Researcher: The target is a Marinitoga response regulator with a CheY-like receiver domain. Its helical site mixes exposed phenylalanines with lysines and glutamates, so a nanobody must cover greasy surface while accommodating charges.

The target sequence: MPVTVLVVDDSKFDRIILKDMLENLGYMVVGEAENGKEAVKEYFKTMPDIVLMNLMMPVMNGIEAMTFILENDPSANIIVTSSSSEKKYVTEAIKNGAKDFLVIPIKEKKLIEAIENILSAK

The starting nanobody: EVQLVESGGGTVQPGGSLRLSCEVSGTTFTNWLMGWDRQAPGKQRELVATIYSTGVIEYADSVKGRFAISRDKDKNTVYLEMNNLKPEDTAVYYCDVFLIDKATLRYVDSWGQGTQVTVSS

Backbone model:
């Protein structure tokens, strides 16, 4: 069974790059969202194994979407993506239940490690 | 069956104000998000404002400081106060709700027919 992934990023370009990387690694992208409202909807519509959530979709949108998802489904595996200038928000996301974070630009090796660490810890 | 009735649209001059209402009926759920999207002629639908059942509120950057979303718990109604309106705010405004049953993770995704807001001259 392929690992399913929801990609959340307000940049269509970054979603295309990340989707291509995920699919080449054998993951299945089951949904995409460009804001927190869509992310919440897509999460419950697709119930993915992994969520990649960019914090740059209005500053608070990704954190609030993650919080709502986790309050309704505590088993959600959310990996936050960010640039280095957003470390304070990454820290807040981890405190609120994100499983890991990836620095943009996302490297293939780091993406694999983050996903495998989350799924093996069950 | 969930039903949404939007009201409060209309035509105003730049700098004016409107209050949109969305009454939600046919449900007793406690976990939800509600909000407003808009669609201008020839453009894609865009998020305007969202309020979560947790009390958290989010706005599109283009409306921050000018629009305020709120909820009346007793009437199951969501409001959008729109102030300092600009011609670029002209659009059909759609109320929508997303409802989640926490026990089953089943969802309802519903939206209204829209109400026209026109900011002109």
């Amino acid at each position: 069974m392929p690992v399913t992934v929801l990609v959340v990023d307000d940049s269509k370009f970054d979603r295309i790059i990340l989707k291509d990387m995920l699919e080449n690694l054998g993951y299945m992208v089951v949904g995409e969202a460009e804001n927190g409202k869509e992310a919440v909807k897509e999460y419950f519509k697709t119930m993915p194994d992994i969520v990649l959530m960019n914090l740059m979709m209005p500053v608070m949108n990704g954190i609030e979407a993650m919080t709502f998802i986790l309050e309704n489904d505590p088993s959600a595996n959310i990996i936050v993506t960010s640039s280095s200038s957003e470390k304070k928000y990454v820290t807040e996301a981890i405190k609120n239940g994100a499983k890991d974070f990836l620095v943009i630009p996302i490297k293939e090796k780091k993406l694999i490690e983050a996903i495998e660490n989350i799924l093996s810890a069950k | 069956e969930v039903q949404l009735v939007e009201s409060g649209g209309g035509t105003v001059q730049p700098g004016g104000s409107l209050r949109l209402s969305c009454e939600v009926s046919g449900t007793t759920f406690t976990n939800w998000l509600m909000g407003w999207d808009r669609q201008a002629p020839g453009k894609q639908r865009e998020l305007v404002a969202t309020i979560y059942s947790t009390g958290v509120i989010e706005y599109a950057d283009s409306v921050k400081g000018r629009f305020a979303i709120s909820r009346d718990k007793d009437k199951n109604t969501v409001y959008l106060e729109m102030n300092n309106l600009k011609p670029e705010d002209t659009a059909v405004y759609y109320c929508d709700v997303f409802l989640i049953d926490k026990a089953t993770l089943r969802y309802v995704d519903s939206w209204g027919q829209g109400t026209q807001v026109t900011v002109s001259s």

Modeller: Every structure and outcome here is computed, with nothing measured in an assay. Numbering is sequential along each chain, not an antibody scheme, and all mutations are in the nanobody.

Researcher: Does tyrosine 52 to glycine, with aspartate 109 to glycine, gain affinity?

Modeller: No, predicted affinity falls sharply. In the starting parent, Tyr52 in CDR2 rests against target Phe68, while Asp109 in CDR3 forms salt bridges with target Lys41 and Lys45. Glycine can supply neither interaction, and no reliable complex emerges.

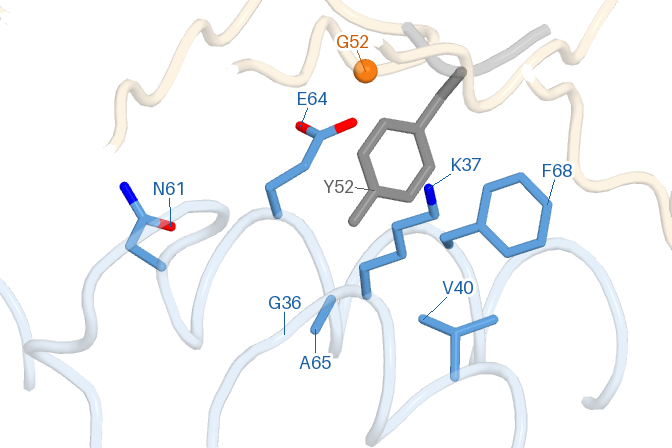
Tyrosine 52 to glycine, old side chain gray and new residue orange, with target residues including Lys37 and Phe68 in blue. Only one of the repeated predictions is pictured each time, with dashes for its possible hydrogen bonds; the text counts only contacts that most of the models share.

Researcher: Is aspartate 96 to glutamate, with isoleucine 100 to valine, better, worse or the same?

Modeller: Better, by prediction, so this becomes the parent. In CDR3, Glu96 keeps the salt bridges to target Lys37 and Lys41, while the smaller Val100 retains target Phe44 and Asn72 but leaves Phe68. Glutamate's reach may suit the lysines, though the contacts don't explain the gain.

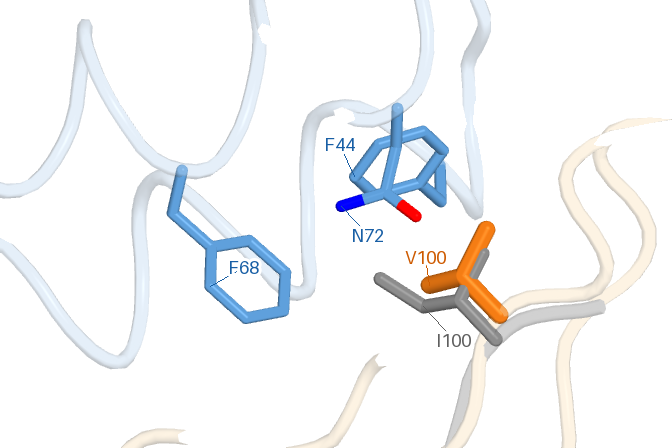
Isoleucine 100 to valine beside target Phe44, Phe68 and Asn72.

Researcher: Keep or cut tyrosine 52 to valine, tyrosine 59 to arginine and phenylalanine 98 to leucine?

Modeller: Cut; modelled binding is much worse, with no dependable pose. The parent's Tyr52 touches target Met60 and Phe68, and its Phe98 touches target Lys41 and Phe44. Losing those rings probably matters more than changing its Tyr59, which has no steady partner.

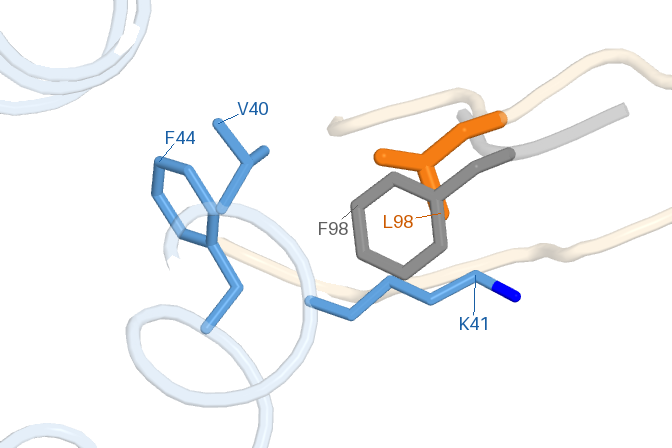
Phenylalanine 98 to leucine beside target Val40, Lys41 and Phe44.

Researcher: Does tyrosine 52 to glycine, with lysine 102 to isoleucine, leave affinity intact?

Modeller: No, predicted affinity drops steeply. The ring against target Phe68 goes, as does CDR3's Lys102, which hydrogen-bonds to the backbone of target Glu71. Isoleucine's side chain cannot donate such a bond, and the variant's placement is uncertain.

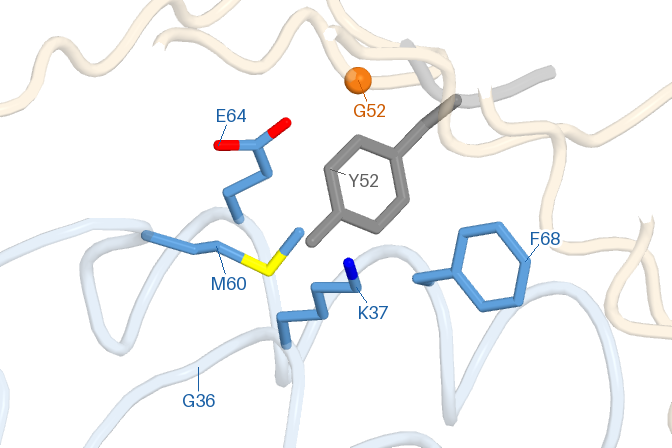
Tyrosine 52 to glycine near target Met60, Glu64 and Phe68.

Researcher: Are asparagine 31 to serine, threonine 54 to asparagine and valine 56 to tyrosine an improvement?

Modeller: Yes, a predicted improvement, and all three carry forward. Ser31 in CDR1 touches target Phe68 and hydrogen-bonds to Asn72. In CDR2, Asn54 replaces glancing contacts with a hydrogen bond to target Glu64. Where valine reached only that glutamate, Tyr56 also covers target Met60 and Asn61, hydrogen-bonding to the latter. Any of these could contribute.

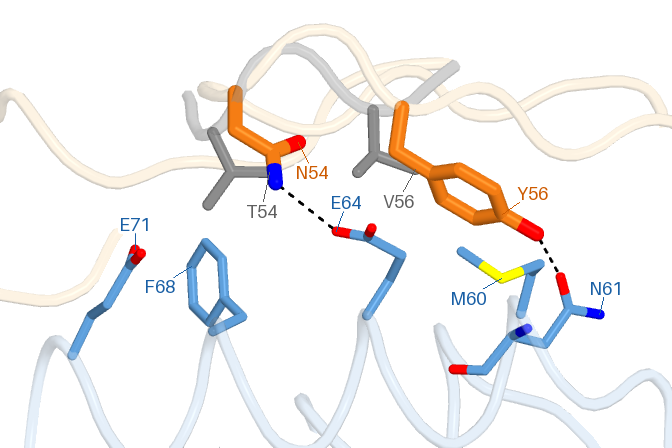
Valine 56 to tyrosine and threonine 54 to asparagine near target Met60, Asn61 and Glu64.

Researcher: Does threonine 50 to alanine, with phenylalanine 98 to tyrosine, raise affinity?

Modeller: No, it greatly reduces predicted affinity, leaving no trustworthy pose. The parent's Thr50 leans on target Lys37, and its Phe98 nestles among target Val40, Lys41 and Phe44. A hydroxyl may be costly to bury there, though the shortened side chain at 50 could also be responsible.

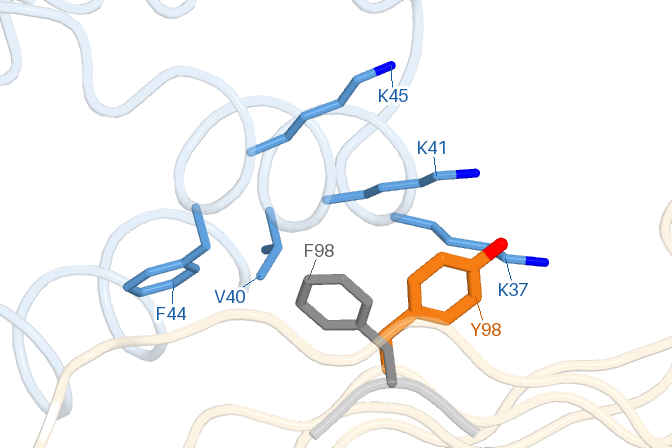
Phenylalanine 98 to tyrosine among target Val40, Lys41 and Phe44.

Researcher: How does tyrosine 56 to histidine, with tyrosine 107 to aspartate, compare with the parent?

Modeller: Far worse in the predictions, without a convincing complex. Tyr107 in CDR3 lies against target Phe44 and Lys45, and aspartate offers little hydrophobic surface in its place. Histidine may also miss tyrosine's hydrogen bonds to target Asn61.

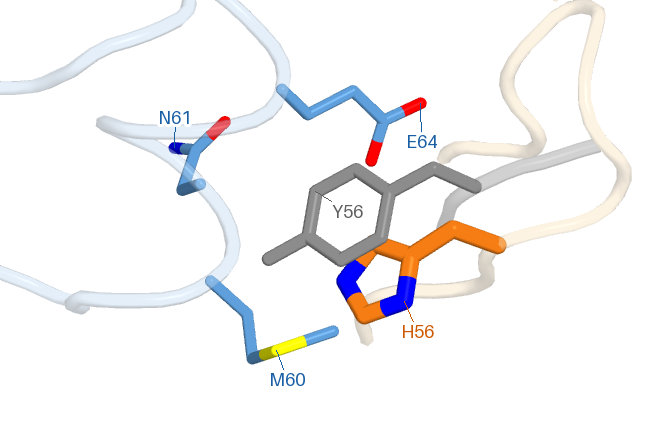
Tyrosine 56 to histidine beside target Met60, Asn61 and Glu64.

Researcher: What is your call on tyrosine 52 to glycine, phenylalanine 98 to leucine and aspartate 109 to serine?

Modeller: Cut; computed binding worsens greatly. The variant's Gly52 loses target Lys37 and Phe68, its Leu98 keeps target Val40 and Lys41 but misses Phe44, and its Ser109 forms no salt bridges. Aromatic packing and charge pairing go together, so the blame cannot be divided.

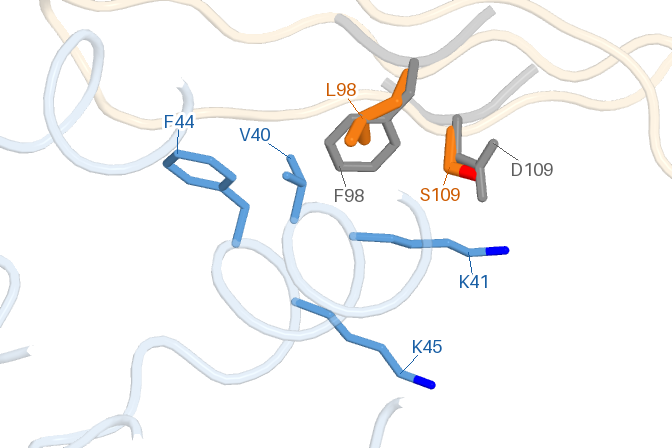
Phenylalanine 98 to leucine and aspartate 109 to serine near target Lys41, Phe44 and Lys45.

Researcher: Is affinity preserved on reverting serine 31 to asparagine and tyrosine 56 to valine?

Modeller: No, predicted affinity drops. The nanobody's Asn31 touches target Asn72 without the hydrogen bond, and its Val56 gives up target Met60 and Asn61. Its retained Asn54 apparently cannot sustain the whole earlier gain.

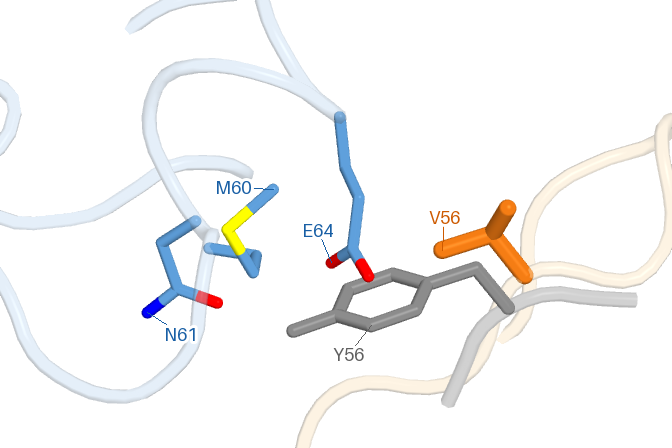
Tyrosine 56 to valine beside target Met60, Asn61 and Glu64.

Researcher: Do serine 31 to glycine, leucine 33 to phenylalanine and tyrosine 52 to histidine improve binding?

Modeller: No, a predicted regression. In CDR1, Gly31 loses the bond to target Asn72, and Phe33 trades target Val40 for Lys41 and Phe68. The variant's His52 moves off target Phe68 onto Met60. Its Leu47 and Thr50 also lose target Lys37, suggesting a disturbed fit.

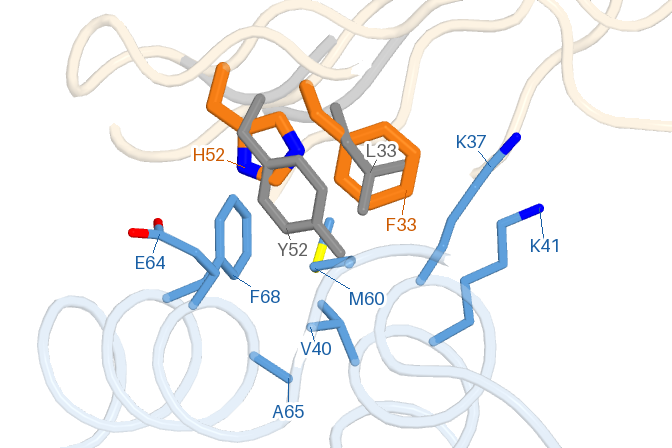
Leucine 33 to phenylalanine and tyrosine 52 to histidine near target Lys37, Met60 and Phe68.

Researcher: Is there an affinity gain from glutamate 58 to lysine with aspartate 109 to arginine?

Modeller: No, expected affinity plunges, and no pose is reliable. The parent's Glu58 hydrogen-bonds to target Asn61 and the Lys37 backbone, while its Asp109 pairs with target Lys41 and Lys45. Reversing both charges probably repels this lysine-rich helix.

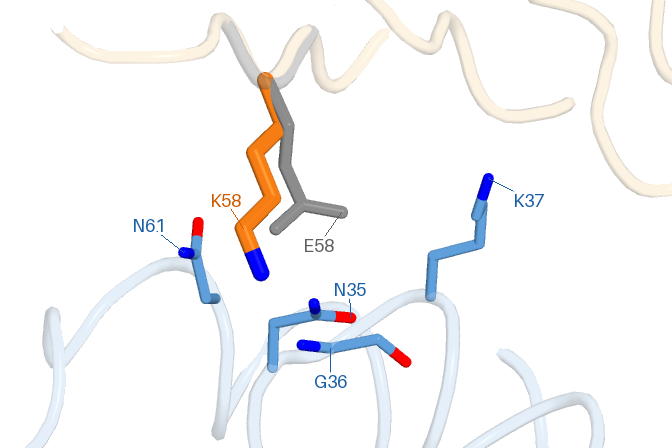
Glutamate 58 to lysine, overlaid on the parent's pose, near target Lys37 and Asn61.

Researcher: Better, worse or the same: leucine 33 to valine, tyrosine 56 to valine and tyrosine 107 to phenylalanine?

Modeller: Much worse, as modelled, with no settled placement. Each mutation trims a contacting side chain: Leu33 against target Lys37 and Val40, Tyr56 against target Asn61, and Tyr107 against target Phe44 and Lys45. The losses may accumulate.

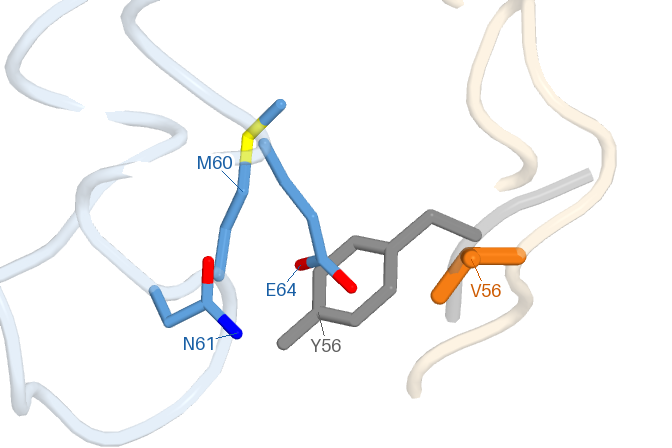
Tyrosine 56 to valine near target Met60, Asn61 and Glu64.

Researcher: Would you keep asparagine 54 to histidine, leucine 105 to tyrosine and tyrosine 107 to tryptophan?

Modeller: Cut them; predicted binding is far weaker. The variant's His54 loses the bond to target Glu64, and its Trp107 loses target Phe44. Its Tyr105 picks up that phenylalanine and a bond to the target Asn72 backbone, but its Ser31 and Glu58 lose hydrogen bonds. The added bulk may shift the interface.

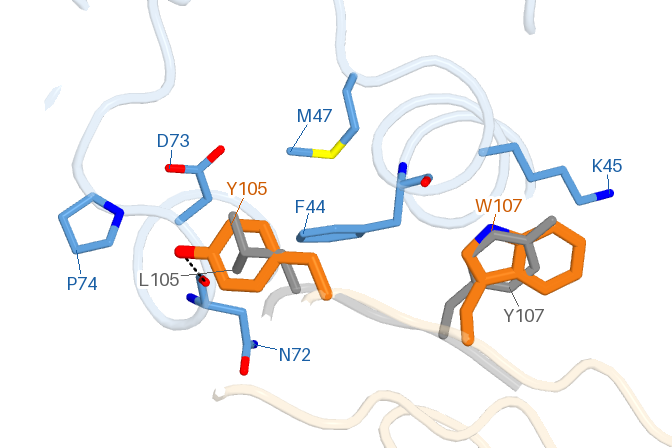
Leucine 105 to tyrosine and tyrosine 107 to tryptophan near target Phe44, Lys45 and Asp73.

Researcher: Does tyrosine 56 to arginine, with aspartate 109 to asparagine, leave affinity intact?

Modeller: Yes, predicted affinity is about the same, and the parent stays. The variant's Arg56 leaves target Asn61 but keeps Met60 and forms a salt bridge with Glu64. That may offset the salt bridges lost at nanobody positions 109 and 37.

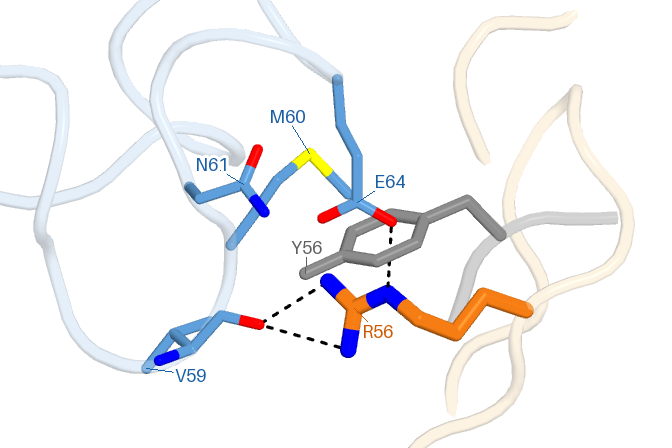
Tyrosine 56 to arginine beside target Met60, Asn61 and Glu64.

Researcher: Is serine 31 to threonine, with tyrosine 56 to tryptophan, an improvement?

Modeller: No, modelled binding weakens. The variant's Thr31 loses target Phe68 and Asn72, while its Trp56 merely grazes target Glu64, without the bonds to Asn61. A larger ring seems no substitute for a well-placed polar group.

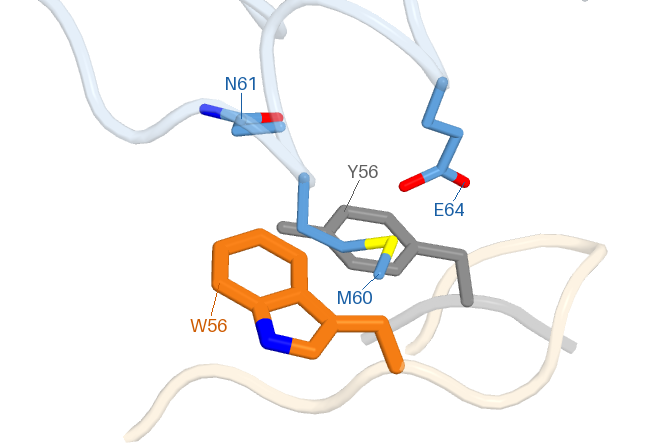
Tyrosine 56 to tryptophan beside target Met60, Asn61 and Glu64.

Researcher: Does threonine 28 to serine, with threonine 104 to serine, increase affinity?

Modeller: Yes, predicted affinity improves, and both are kept. Neither position, in CDR1 and CDR3 respectively, steadily touches the target before or after. Elsewhere, the nanobody's Leu33 gains target Phe68 and its Leu47 gains target Asn35, but its Leu105 loses target Met47 and its Asp37 nears the like-charged target Glu38. The loops may resettle, but the cause is unclear.

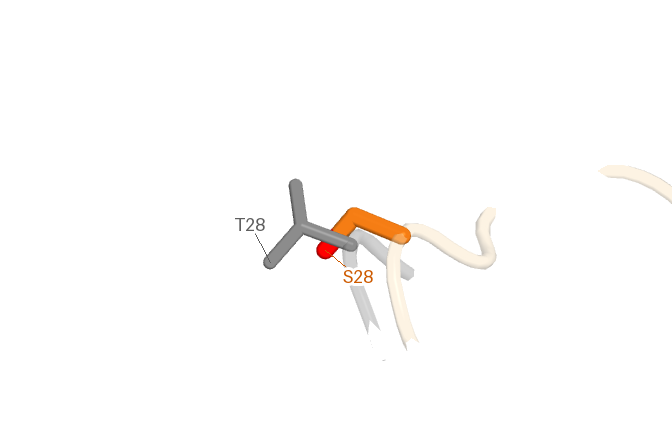
Threonine 28 to serine, with no target residue close enough to draw.

Researcher: Which design is best overall?

Modeller: That last variant, predicted to bind far better than the start, carries Ser28, Ser31, Asn54, Tyr56, Glu96, Val100 and Ser104.

Its sequence: EVQLVESGGGTVQPGGSLRLSCEVSGTSFTSWLMGWDRQAPGKQRELVATIYSNGYIEYADSVKGRFAISRDKDKNTVYLEMNNLKPEDTAVYYCEVFLVDKASLRYVDSWGQGTQVTVSS

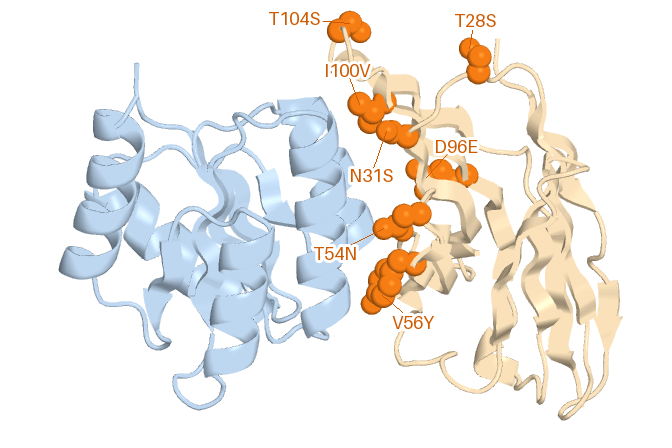
The final complex, target pale blue and nanobody pale orange, with side chains that differ from the start as orange spheres.

Researcher: What does this target want from a binder?

Modeller: Mutations come in groups here, so individual roles are inferred. The predictions favor a hydrophobic centre of nanobody Leu33, Tyr52, Phe98, Val100 and Tyr107 over target Val40, Phe44 and Phe68. Around it, they favor acids at nanobody positions 37, 96 and 109 facing the target's lysines, and hydrogen bonds from its Ser31, Asn54, Tyr56 and Glu58 to target Asn72, Glu64 and Asn61. Arginine at 56 with asparagine at 109 is a comparable alternative. They disfavor variants that strip the central rings, put positive charges opposite the lysines, or add bulk at the expense of hydrogen bonds.